User: How does a nanobody cover hydrophobic strands while accommodating the charged side chains among and around them? That is the problem at this site on a YbjN domain-containing protein from a Thermoproteota archaeon.

Target: MERRLGELIDKVKQALEEAGIRYAMLGEQPVILTRWKTQEFDPLDIFLLISEDRGVVSLTASLGEGFGDMEKWMLSHNHNFAFAFYSLDEEGAPYINSQLDAGWITSEAVVIALQAMIIAADHFASKRNKGASEEITEEGSD

Starting nanobody: QVQLVESGGGLVQAGGSLRLSCAASGSISSNYVMGWYRQAPGKQRELVAAITSDGGKVYADSVKGRFTLSRDNAKNTVYLQMNSLKPEDTAVYYCNVYDDDDYWGQGTQVTVSS

Advisor: The starting binder, our first working design, uses both framework and CDR residues to cover target Leu26, Val31 and Phe47, and forms salt bridges to target Glu91 and Arg54. Numbering is sequential along each chain, not an antibody scheme. All structures and binding changes here are computed predictions, not observations.

User: I'm curious whether D54N/V58M leaves the target bound more firmly.

Advisor: No, about as firmly, by prediction. Binder Asn54 gains a hydrogen bond to the backbone of target Ser62, and Met58 reaches target Val31 as well as Phe47 and Leu49. Losses elsewhere, including the salt bridge to target Arg54, may offset this. Neither mutation is kept.

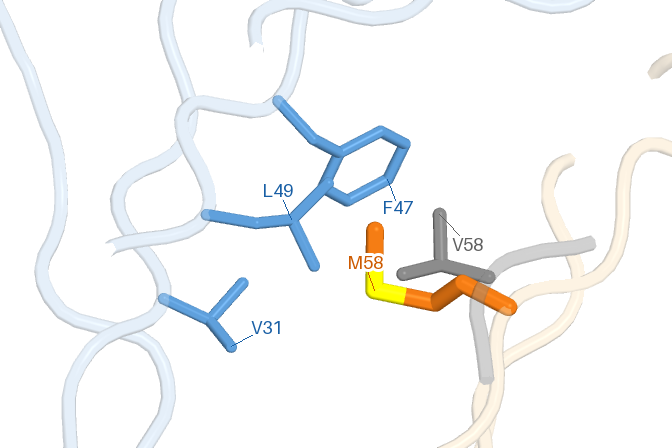
V58M, with the old side chain gray, the new one orange, and target Val31, Phe47 and Leu49 blue. Each close-up shows one of several predicted models, with close polar atoms joined by dashes; a bond that most other predictions lack is treated as absent in the text.

User: Hypothetically, would T52D make binding worse or better?

Advisor: Far worse, the model predicts. Binder Thr52 rests against target Asp45 and Phe47, and the mutant has no reliable placement. Repulsion from Asp45 may be costly in this particular sequence, but that is an inference. Thr52 stays.

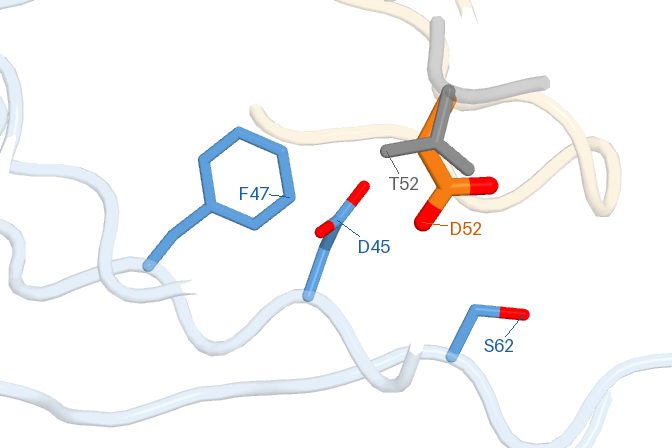
T52D beside target Asp45, Phe47 and Ser62.

User: Say whether N31Y/T52I/G56M/K57P hurts or helps.

Advisor: It hurts predicted binding badly and is dropped. No convincing complex emerges. Binder Lys57 has a salt bridge to target Glu91 and a backbone hydrogen bond to Tyr95. Proline could disrupt both, but any of the four mutations might be responsible.

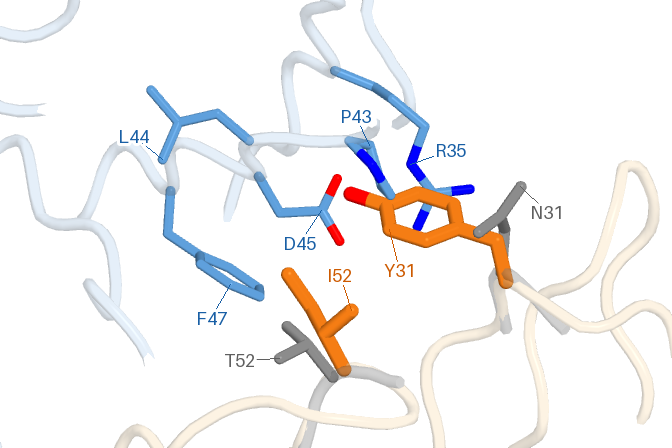
N31Y/T52I laid onto the working design's pose, near target Arg35, Pro43, Asp45 and Phe47.

User: Does binding survive T52K/G56V/K57I/D102E intact?

Advisor: No, it is expected to weaken sharply, and the model cannot place this mutant with confidence. Binder Ile57 lacks the charge to pair with target Glu91, and replacing Gly56 may strain CDR2, though neither effect is isolated. The working design stands.

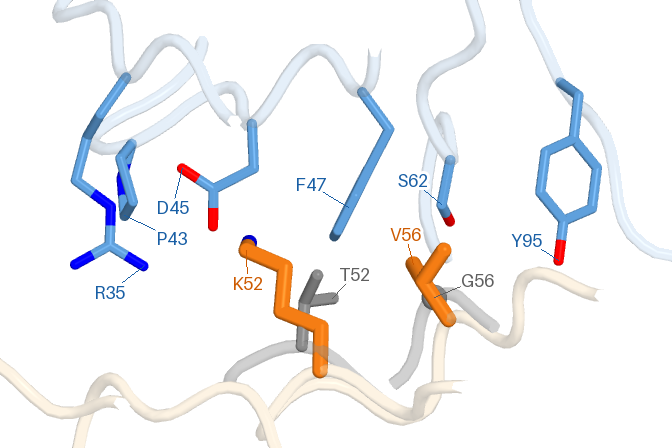
T52K/G56V with target Asp45, Phe47, Ser62 and Tyr95.

User: Should I expect N31R/T52S to leave binding intact or change it?

Advisor: Expect it roughly intact. Binder Arg31 keeps asparagine's backbone hydrogen bond to target Arg35 and adds a salt bridge to Asp42, but brings its positive charge near that of Arg35. Binder Ser52 retains target Phe47 and loses Asp45. These effects may cancel, and the mutant is not adopted.

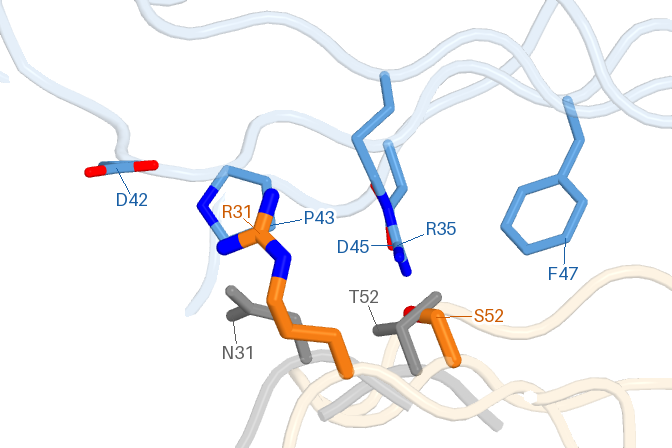
N31R/T52S among target Arg35, Asp42, Asp45 and Phe47.

User: How does N31R/Y98R stack up against the working design?

Advisor: Ahead on predicted binding, so it becomes the working design. Binder Arg31 again pairs with target Asp42. Binder Tyr98 covers target Ala24, Leu26 and Leu33, whereas Arg98 keeps only Leu26. The salt bridge may contribute, but neither mutation is tested alone, and the reduced packing offers no explanation.

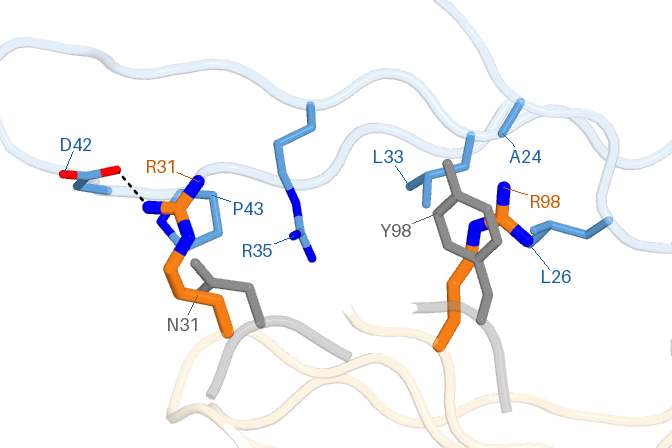
N31R/Y98R with target Ala24, Leu26, Leu33, Arg35 and Asp42.

User: I'd like to know whether D54L gives a firmer hold on the target.

Advisor: Yes, firmer in the prediction, and it is carried forward. Binder Asp54 lies against target Gly64. Leucine keeps that contact, reaches target Phe41 and makes a backbone hydrogen bond to Ser62. A nonpolar side chain probably suits the aromatic neighbor better than a carboxylate, which is costly to remove from water.

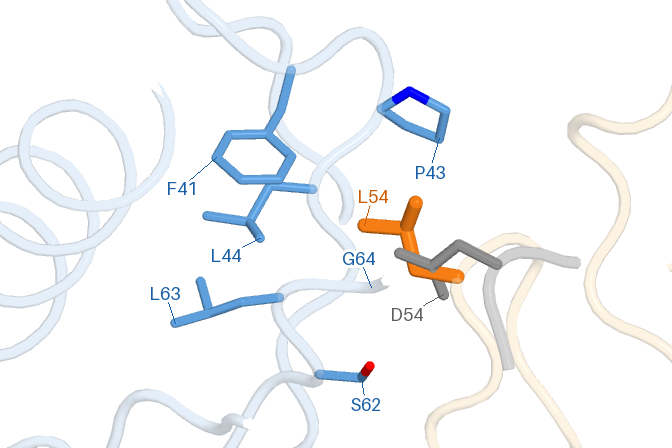
D54L beside target Phe41, Ser62 and Gly64.

User: Would R98K/D100G make this a worse or a better binder?

Advisor: Worse, as computed, so it is set aside. Binder Lys98 touches target Leu26 as arginine does, and binder position 100 has no lasting target contact either way. The contacts don't explain the decline.

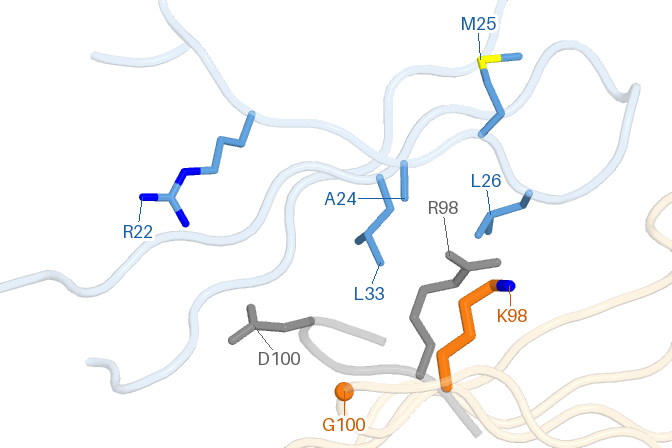
R98K/D100G near target Ala24, Met25, Leu26 and Leu33.

User: Does S30N hurt or help?

Advisor: Neither, according to the model. Neither serine nor asparagine here engages the target steadily, which fits a neutral result, although binder Leu47 loses a backbone hydrogen bond to target Gln29. The working design keeps Ser30.

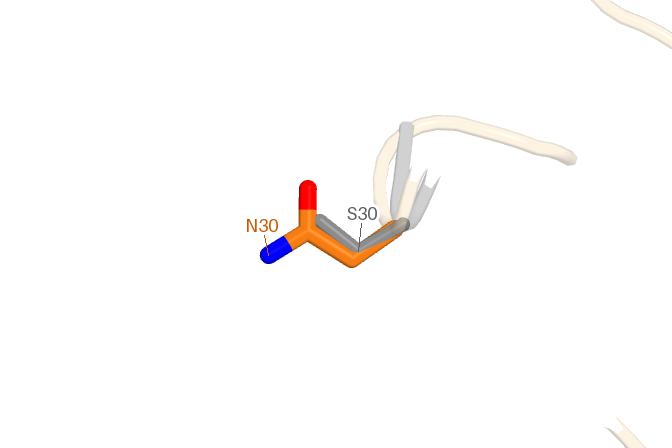
S30N, with no target residue close enough to draw.

User: Does binding come through R98P intact?

Advisor: No, predicted binding weakens, and Arg98 stays. Proline still meets target Leu26, so lost contact is not the evident cause. Its ring restricts the backbone and removes an amide hydrogen, which may suit this part of CDR3 poorly.

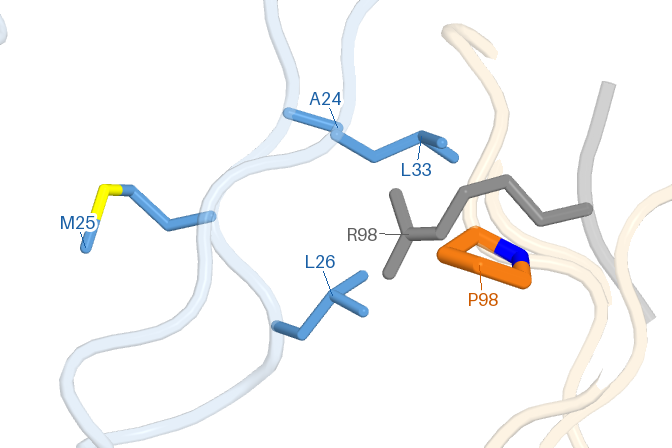
R98P beside target Ala24, Met25, Leu26 and Leu33.

User: Should Y32L/T52D/S53R/V58I change binding or leave it alone?

Advisor: The predicted change is for the worse, so it is not kept. Binder Arg53 gains a hydrogen bond to the backbone of target Asp42, while Ile58 retains target Phe47 and trades Val31 for Leu49. Binder Asp52 loses threonine's packing and sits near negatively charged target Asp45. Binder Leu32 makes no steady contact. No single mutation can be blamed.

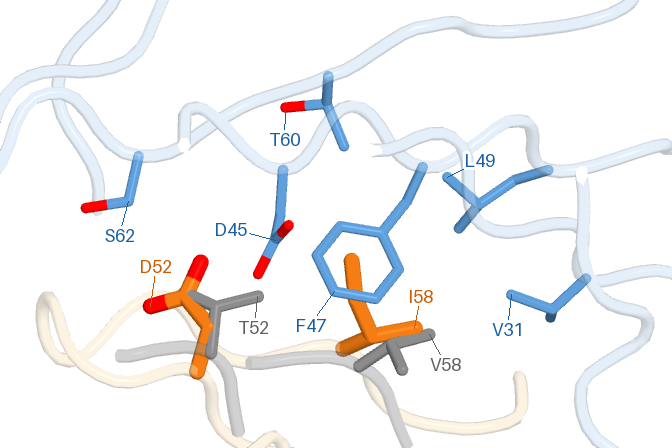
V58I/T52D with target Val31, Asp45, Phe47 and Leu49.

User: Where does A50K/S53G/G55P/V58H stand against the working design?

Advisor: Far behind it in modelled binding, with no dependable fit to the target, so it is dropped. Binder Ala50 only grazes target Leu26, and binder Val58 lies against target Val31 and Phe47. Lysine and histidine would bring bulk and polarity to this greasy surface, while Pro55 could distort CDR2. Their effects cannot be separated.

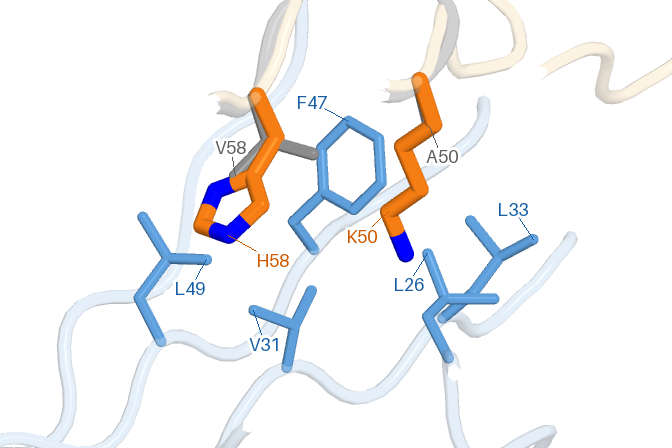
V58H/A50K laid onto the working design's pose, near target Leu26, Val31, Phe47 and Leu49.

User: I wonder whether Y32H/R98P binds the target more firmly.

Advisor: No, less firmly by prediction, and it is discarded. Binder His32 just brushes target Arg35, where tyrosine has no lasting contact, while Pro98 still touches target Leu26. Since R98P also loses ground alone, proline is the likelier cause.

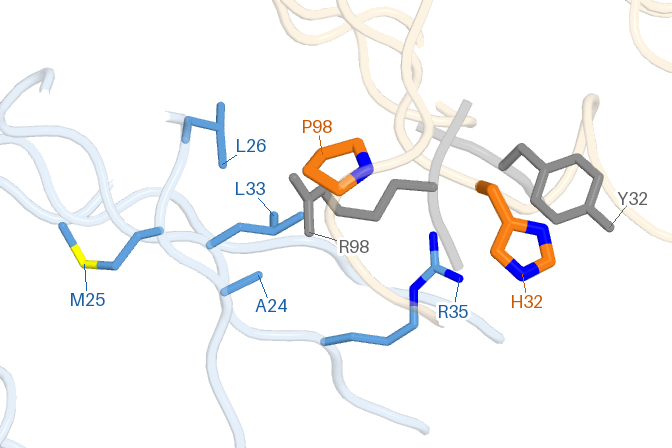
R98P/Y32H with target Ala24, Leu26, Leu33 and Arg35.

User: Would Y32Q/T52D/V58I/D100G make binding worse or better?

Advisor: Better, as computed, and all four mutations enter the working design. Binder Asp52 still faces the negative charge of target Asp45, but here keeps its contact with Phe47. Binder Ile58 retains target Phe47 and loses Val31, while binder Gln32 and Gly100 have no steady partners. Elsewhere, binder Arg45 gains backbone hydrogen bonds with target Glu28. No mutation can take the credit alone, and the effect of T52D seems to depend on the surrounding sequence.

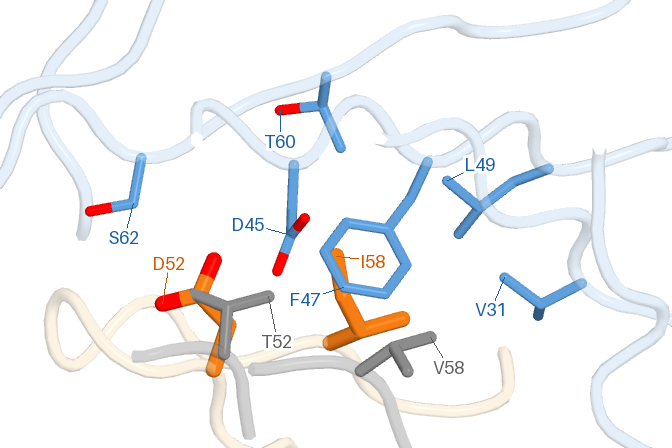
V58I/T52D among target Val31, Asp45, Phe47 and Leu49.

User: Tell me whether R31S/S53A/L54R/Y59L hurts or helps.

Advisor: It hurts predicted binding greatly and is rejected. Binder Ser31 loses the salt bridge and hydrogen bond to target Asp42. Binder Arg54 gains a hydrogen bond to the backbone of target Pro43 but puts a charge beside Phe41. Binder Ala53 and Leu59 give up faint contacts, and Asp52 comes away from target Phe47. The mutations at 31 and 54 are plausible causes, though neither is isolated.

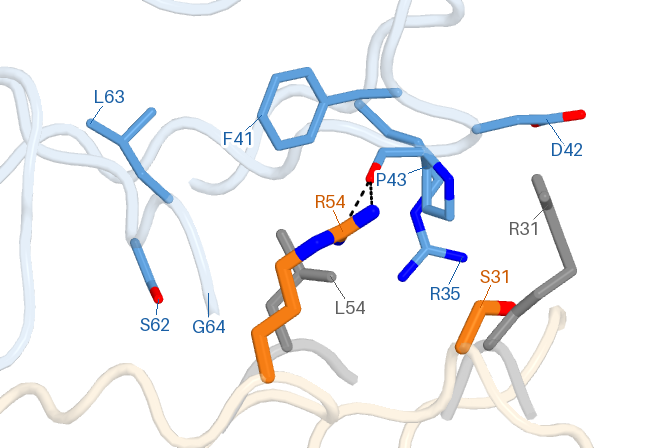
L54R/R31S with target Arg35, Phe41, Asp42 and Pro43.

User: Does binding survive R31M/V33D/G55Q/Y59M intact?

Advisor: No, it is predicted to fall steeply, with no trustworthy complex, so the working design stands. Binder Met31 cannot form arginine's salt bridge to target Asp42, and binder Asp33 would put a negative charge where valine lightly meets target Arg35 and Asp45. Either could contribute, as could the mutations at 55 and 59.

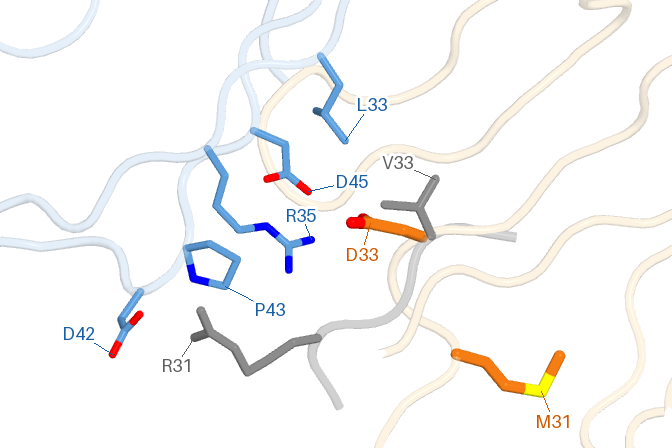
R31M/V33D laid onto the working design's pose, near target Arg35, Asp42, Pro43 and Asp45.

User: Which design comes out best overall?

Advisor: The one carrying N31R/Y32Q/T52D/D54L/V58I/Y98R/D100G. It is predicted to bind far better than the start, and its interface is modelled with confidence.

Final nanobody: QVQLVESGGGLVQAGGSLRLSCAASGSISSRQVMGWYRQAPGKQRELVAAIDSLGGKIYADSVKGRFTLSRDNAKNTVYLQMNSLKPEDTAVYYCNVRDGDDYWGQGTQVTVSS

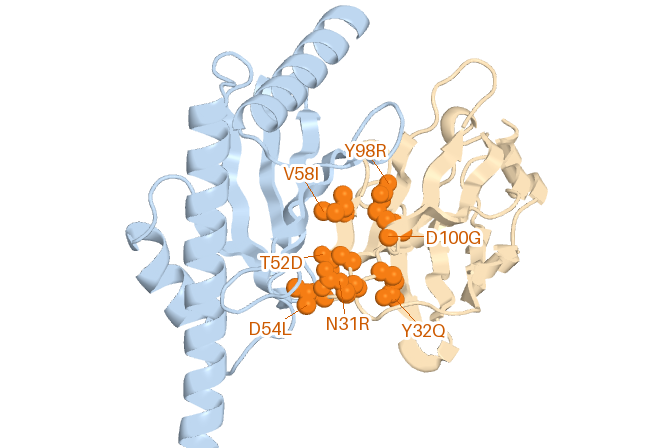
The final complex, with the target pale blue, the binder pale orange, and side chains that differ from the start as orange spheres.

User: What does this target want from a binder?

Advisor: The predictions favor nonpolar cover for its hydrophobic residues: binder Tyr37 on target Leu26, binder Leu47 on target Val31, an aliphatic side chain at 58 on target Phe47, and leucine at 54 beside target Phe41, the only improvement traced to a single mutation. Around these, they favor positive partners for the acidic loops, with binder Arg31 meeting target Asp42 and binder Lys57 meeting target Glu91. Binder Arg45 adds backbone hydrogen bonds with target Glu28.

They disfavor proline at binder position 98, and combinations that remove either salt bridge or crowd the hydrophobic strands with polar bulk. Position 52 does best with a small side chain that stays against target Phe47, and aspartate there is tolerated in only one of the sequences tried.